Mutations in a minibinder against a copper-binding protein

The target is a copper-binding protein from Betaproteobacteria.

Target sequence: MDHSKMDHVKPETSQTIPSMSDGEVRRVDLETGKITIRHGYIKHLDMPSMTMVFTAKEKGLLTDVKPGDKVKFMVVDEAGKMVVTAITPAQ

Starting binder sequence: SVEEFYQASKQFLKELKGELEALLSGLKHFSVETEFKKNPDDPNEVKLGVLVVFINRKGSVKANDWNVIVLRREAEEAFRNLRRAMKQWVLENR

Backbone model:
């Protein structure tokens, strides 16, 4: 199945399919469900590299993640919050 | 110096707030708030918060509550990237 957002042209369509983004974990706060990631370019948000505080969709996503981990993660904009919906170690 | 970094960070937020408010000035209802916070454990690091809320031209409520960590060594690039991302988001959503 083709994803239209992989094209060289970034159309302003009604749907942008989220993709996994690369980053390095800087902090994990299991009590609040927050994770700080130094991330690369996030294609589906057209977001440049930054170090940003994200909210995990569920605290369970963060149990095996620690500072220094290189990760691939999925982020969506939920009512103005940057929410991580999936995260996996990438080494 | 670290004090120059803190002052530059505060000045950047002040400028960003004004720039975002200018982009939103045609809307009936909007609010832009910023926050500067030192890291008590690392004087070379700050957290910059930006909260934008408005009712867009179609009558929908749009909000963006971002928190970005800025390191002194990377401050100019971090400011540039945050400015670009926030202005782009406002332009796309107003």
């Amino acid at each position: 199945m083709d994803h239209s957002k992989m094209d060289h042209v970034k159309p302003e369509t009604s749907q942008t399919i989220p993709s996994m983004s690369d980053g390095e974990v800087r902090r994990v706060d299991l009590e609040t469900g927050k994770i700080t990631i130094r991330h690369g370019y996030i294609k589906h948000l057209d977001m440049p590299s930054m170090t940003m505080v994200f909210t995990a969709k569920e605290k369970g996503l963060l149990t095996d993640v620690k500072p220094g981990d290189k990760v691939k993660f999925m982020v969506v904009d939920e009512a103005g919050k940057m929410v991580v919906t999936a995260i996996t170690p990438a080494q | 110096s670290v004090e120059e970094f803190y002052q530059a960070s505060k000045q950047f937020l002040k400028e960003l707030k004004g720039e975002l408010e200018a982009l939103l000035s045609g809307l009936k209802h909007f609010s832009v708030e910023t926050e500067f916070k030192k890291n008590p454990d690392d004087p070379n690091e700050v957290k910059l918060g930006v909260l934008v809320v408005f009712i867009n031209r179609k009558g929908s409520v749009k909000a963006n509550d971002w928190n970005v960590i800025v390191l002194r060594r990377e401050a100019e690039e971090a400011f540039r990237n945050l400015r670009r991302a926030m202005k782009q988001w406002v332009l796309e959503n107003r």

All structures here are computed, so every effect on binding is a prediction rather than a measurement.

Trial 1. E45Q, in the binder's second strand, is expected to hurt binding greatly compared with the starting design, which is the first parent sequence. Binder Glu45 forms a salt bridge with target Arg27, whereas the variant cannot be placed reliably on the target. Glutamine is similar in size but neutral, suggesting that the charge matters.

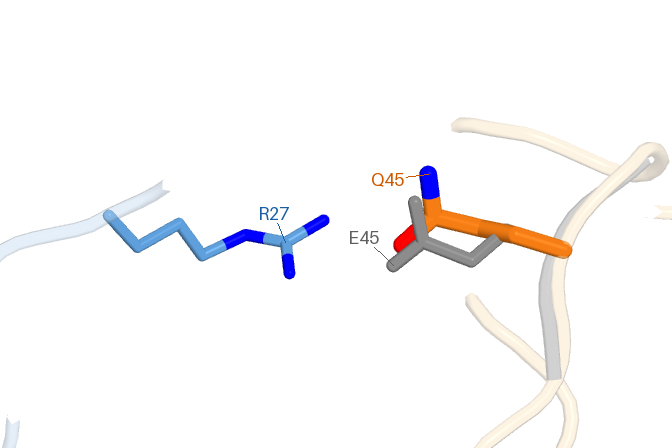
E45Q overlaid on the parent pose near Arg27, with the old side chain gray, the new one orange and target residues blue. Dashes in these pictures mark polar contacts in a single prediction; the text counts only contacts that most of the models share.

Trial 2. N81M, in the binder's second helix, is also expected to hurt badly. Asn81 rests against target Pro48 and hydrogen-bonds to the backbone of target Ser49. Methionine lacks the amide that makes this bond, which may explain why no dependable binding mode emerges.

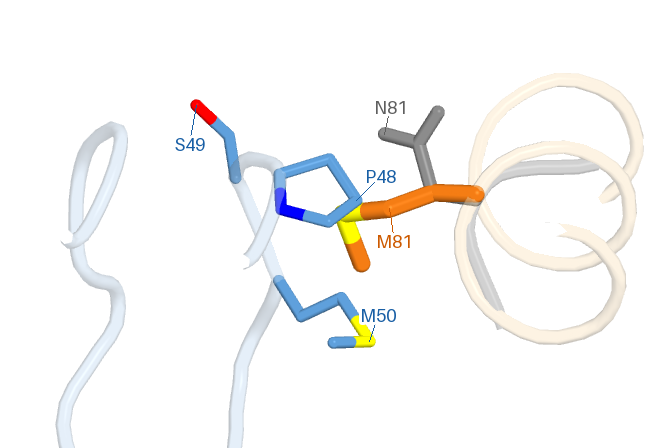
N81M overlaid on the parent pose, with target Pro48, Ser49 and Met50.

Trial 3. Shortening the acid in the second strand with E45D is expected to hurt severely. The charge remains, yet the binder's placement becomes uncertain. Taken with E45Q, this suggests that the salt bridge to target Arg27 needs both the charge and the reach of glutamate.

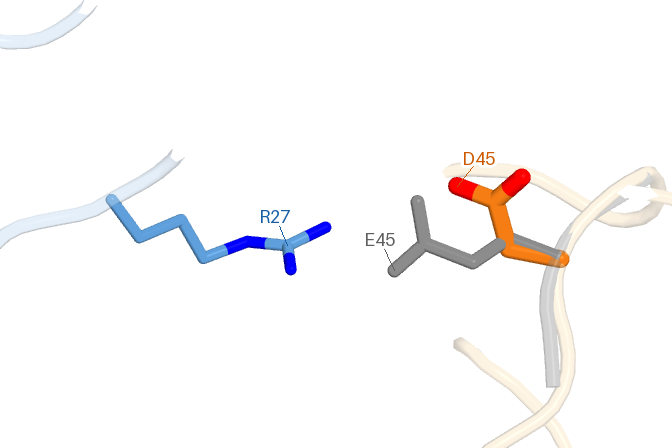
E45D overlaid on the parent pose beside target Arg27.

Trial 4. The mutation Q88R, in the second helix, is expected to help. Gln88 has no consistent partner, while arginine lies against Asp46 in a target loop and forms a salt bridge with it. A longer, positive side chain appears to suit this acidic neighbor, and Q88R joins the parent sequence.

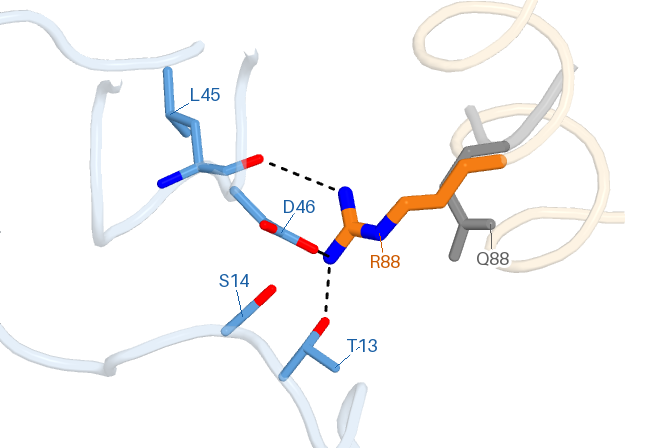
Q88R with target Thr13, Ser14, Leu45 and Asp46.

Trial 5. In the binder's third strand, D65G is expected to hurt greatly. Asp65 makes a backbone hydrogen bond with target Gly80 and a salt bridge with target Lys81; the variant has no trustworthy pose. Glycine could keep the backbone bond, but it removes the charge and may loosen the strand.

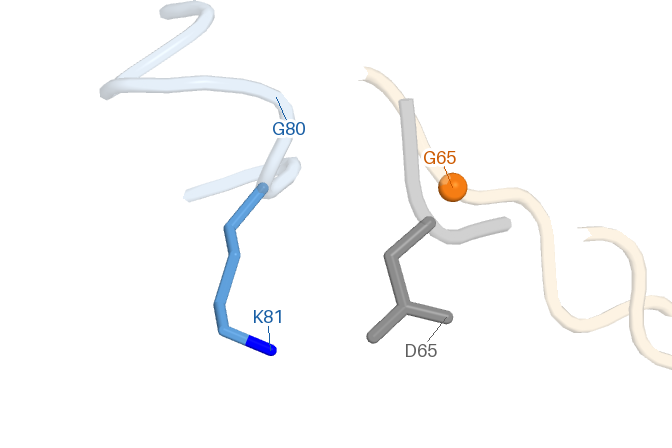
D65G overlaid on the parent pose, with target Gly80 and Lys81.

Trial 6. E74Q neutralizes a binder loop residue and is expected to hurt by a wide margin. Glu74 pairs with Arg38 on a target strand, and with glutamine the complex is no longer modeled convincingly. An amide seems a poor substitute for the acid in this salt bridge.

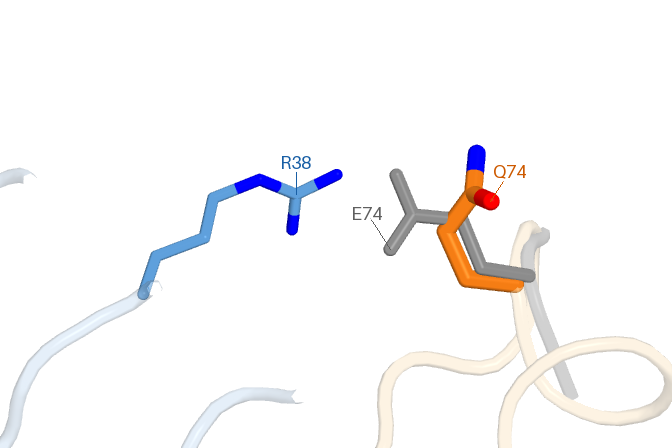
E74Q overlaid on the parent pose beside target Arg38.

Trial 7. W66L, in the third strand, is expected to help greatly. Tryptophan contacts target Met47, Met52 and Met82, and leucine keeps Met47 and Met82. The binder shifts: its Val68 now reaches Met52, although its Arg88 stops packing against target Asp46. The smaller hydrophobic side chain may let the strand settle better among the methionines. W66L is carried forward alongside Q88R.

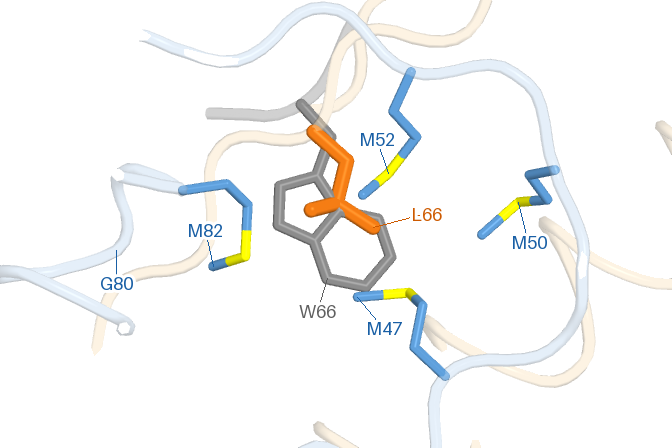
W66L with target Met47, Met50, Met52, Gly80 and Met82.

Trial 8. Restoring an aromatic ring with L66F is expected to hurt badly. Phenylalanine touches target Met47, Met52 and Met82, as tryptophan does. Binder Val68 loses Met52, and binder Arg88 again lies against target Asp46. The return of the earlier pattern supports the idea that a bulky ring prevents the more favorable fit.

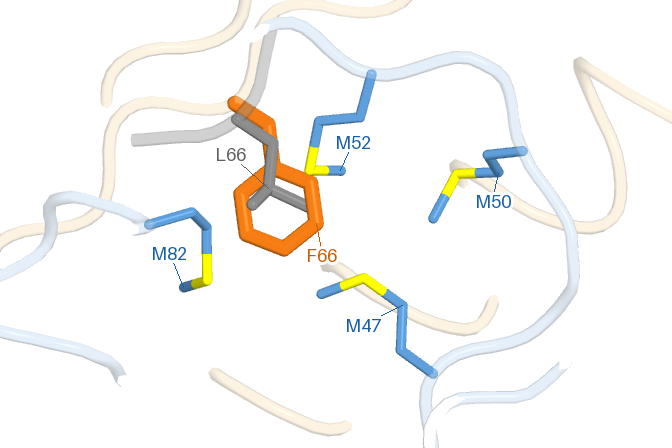
L66F among target Met47, Met50, Met52 and Met82.

Trial 9. D65F is expected to hurt severely. In the current parent sequence, Asp65 bonds to target Gly80 through its backbone, but phenylalanine leaves the binding mode unresolved. Since glycine also fares poorly, aspartate itself seems to matter, perhaps through its charge near target Lys81, although that salt bridge is not present in every model.

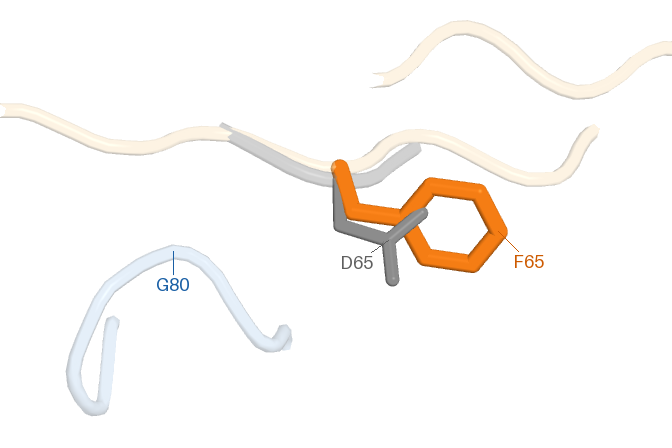
D65F overlaid on the parent pose beside target Gly80.

Trial 10. A85L enlarges a side chain on the second helix and is expected to hurt. Alanine touches only target Pro48, while leucine adds Met47 and Met50. Elsewhere, binder Leu66, Val68 and Asn81 lose their contacts with target Met47, Met52 and Met50, respectively. The extra bulk appears to gain packing at its neighbors' expense.

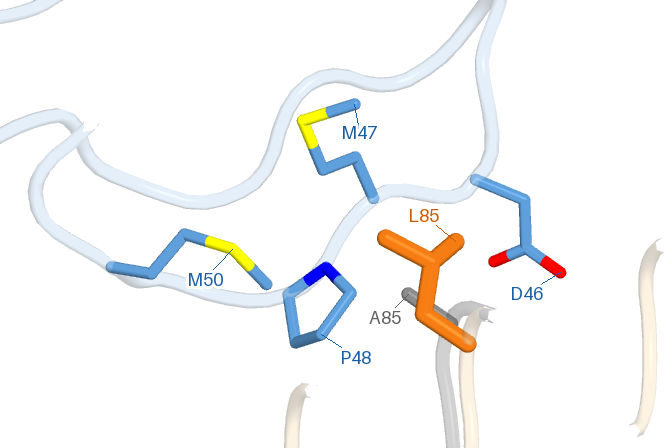
A85L with target Asp46, Met47, Pro48 and Met50.

Trial 11. On the same helix, N81V is expected to hurt greatly. Asn81 now sits against target Pro48 and Met50 while bonding to the Ser49 backbone, and the variant yields no reliable pose. Valine's side chain cannot donate that hydrogen bond, and its branching is also unfavorable in helices.

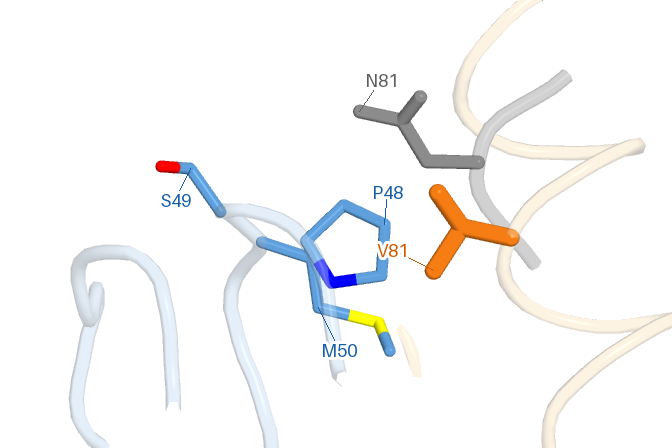
N81V with target Pro48, Ser49 and Met50.

Trial 12. Swapping leucine for its isomer, L66I, is expected to hurt. Isoleucine contacts target Met52 in place of Met47 and Met82, and binder Val68 loses both Met50 and Met52. Shape therefore seems to matter along with size, as a branch nearer the backbone may fit this methionine patch less well.

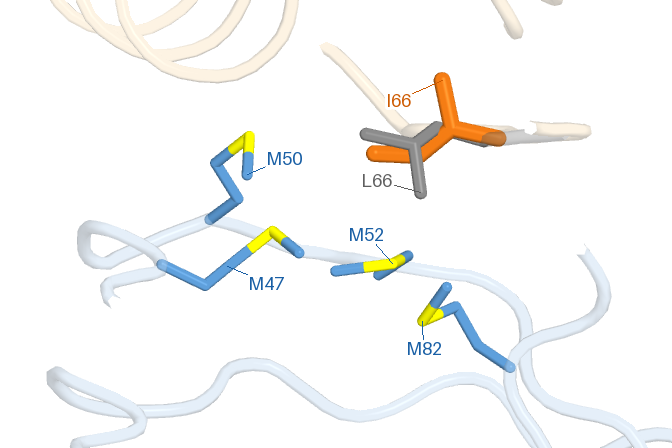
L66I among target Met47, Met50, Met52 and Met82.

Trial 13. A85I is likewise expected to hurt. Isoleucine keeps target Pro48 and adds Met50, while binder Arg88 gains packing against target Asp46 and a hydrogen bond to its backbone. However, binder Leu66, Val68 and Leu82 part from target Met47, Met52 and Met50, respectively. As with leucine, crowding probably outweighs the gains.

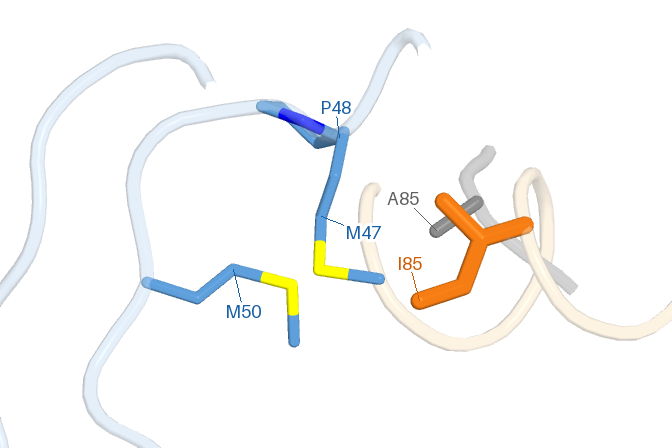
A85I with target Met47, Pro48 and Met50.

Trial 14. The mutation N81Y is expected to hurt badly. With tyrosine, the binder finds no convincing position on the target. Its hydroxyl can donate a hydrogen bond, but probably lies too far out to replace asparagine's bond to target Ser49. Methionine, valine and tyrosine together point to a need for a compact polar group.

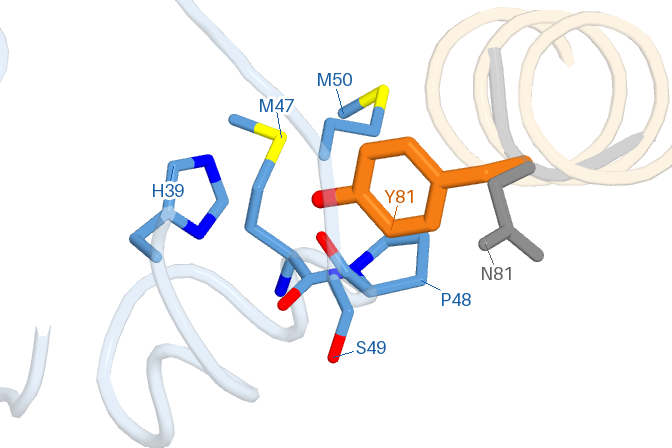
N81Y overlaid on the parent pose, with target His39, Met47, Pro48, Ser49 and Met50.

Trial 15. N44D, in a binder loop, is expected to make little difference. Neither asparagine nor aspartate keeps a lasting contact with the target, so the added charge has no evident partner. The parent sequence retains Asn44.

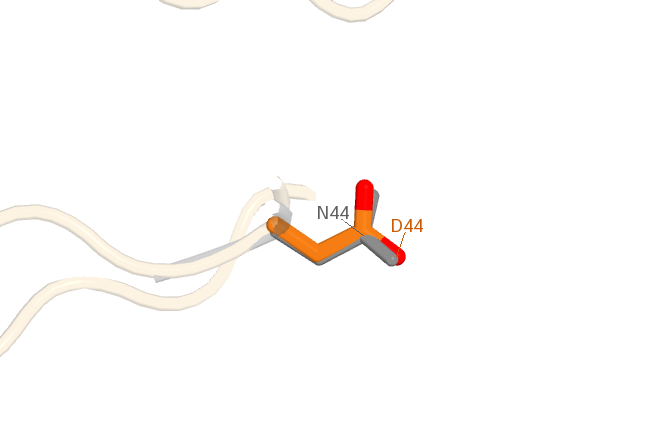
N44D, with no target residue close enough to be drawn.

Trial 16. Making binder position 74 hydrophobic with E74L is expected to hurt severely. Leucine cannot form glutamate's salt bridge to target Arg38, and the modeled complex becomes unreliable. Polar and nonpolar neutral replacements both fare poorly, strengthening the case for a negative charge here.

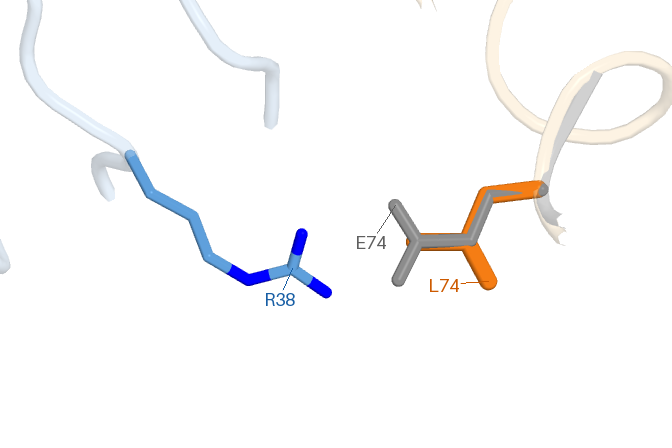
E74L overlaid on the parent pose beside target Arg38.

Trial 17. With L71E, in the third strand, binding is expected to stay about the same. Leucine only grazes target Arg26 and Arg38, whereas glutamate forms a salt bridge with Arg26. The contacts do not explain why this brings no benefit, and the mutation is not kept.

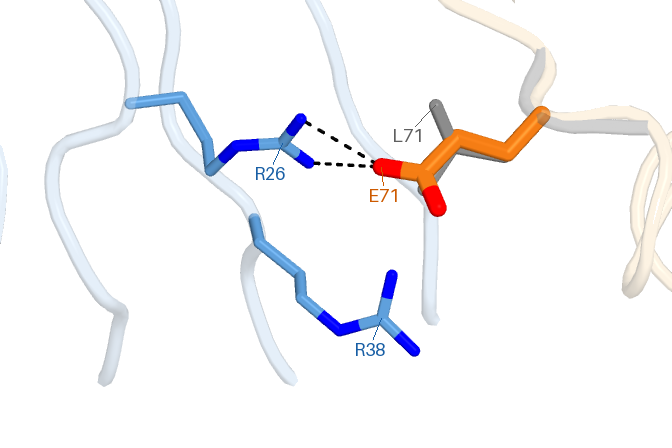
L71E with target Arg26 and Arg38.

Trial 18. R84E reverses a charge on the second helix and is expected to be roughly neutral. Arg84 has no persistent target contact, and glutamate merely brushes target Pro48, while binder Arg88 regains packing against target Asp46. The position appears peripheral, and the parent sequence keeps Arg84.

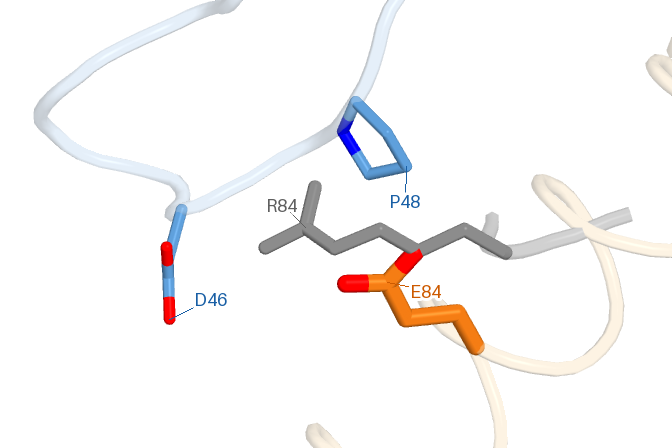
R84E with target Asp46 and Pro48.

Trial 19. N64R, in the third strand, is expected to help. Asparagine makes only glancing contact with target Gly80 and Met82. Arginine forms a salt bridge with target Asp77 and lies against Met82, so both its charged tip and its long stem may contribute. The mutation is kept.

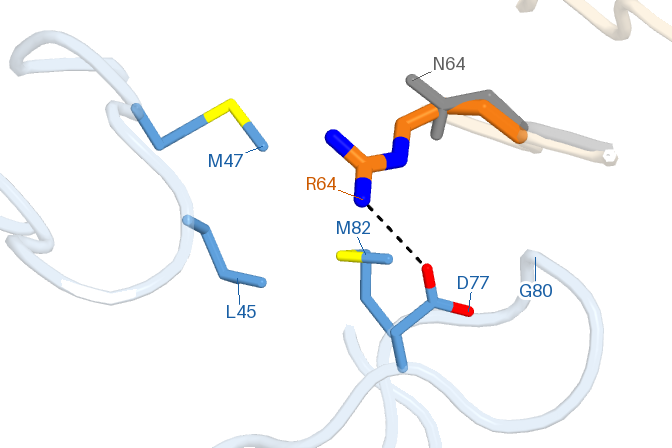
N64R with target Leu45, Met47, Asp77, Gly80 and Met82.

The best design overall combines N64R, W66L and Q88R. Its interface is modeled with confidence, and it is predicted to bind far better than the starting design.

Final binder sequence: SVEEFYQASKQFLKELKGELEALLSGLKHFSVETEFKKNPDDPNEVKLGVLVVFINRKGSVKARDLNVIVLRREAEEAFRNLRRAMKRWVLENR

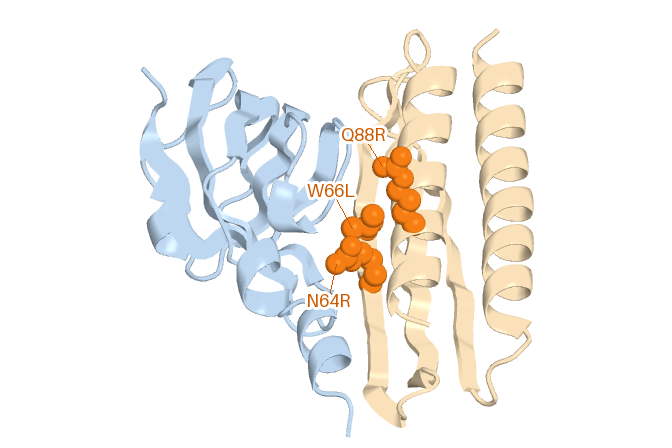
The final complex, with the target pale blue, the binder pale orange and the side chains changed by N64R, W66L and Q88R as orange spheres.

Against this target, the predictions favor a binder strand that pairs with the target's backbone and covers its methionines. Binder Asp65, Asn67 and Ile69 make backbone hydrogen bonds with target Gly80, Val53 and Thr51, respectively. In the final model, binder Leu66 contacts target Met47, Met52 and Met82, while binder Val68 covers Met50 and Met52. Leucine is preferred at 66 over the aromatic rings tried and over isoleucine; preferences at 67 to 69 are untested. On the binder's helix, the predictions favor asparagine at 81, bonding to the backbone of target Ser49, and a small alanine at 85, against target Pro48.

Around this core, they favor complementary charges: binder Glu45, Glu74 and Asp65 opposite target Arg27, Arg38 and Lys81, and binder Arg64 and Arg88 opposite target Asp77 and Asp46. Adding acids at binder positions 44, 71 or 84 offers no clear predicted gain. The changes the models argue against are neutralizing the paired acids, shortening Glu45, replacing Asn81, and adding bulk at 66 or 85, where extra local contacts come with lost packing nearby.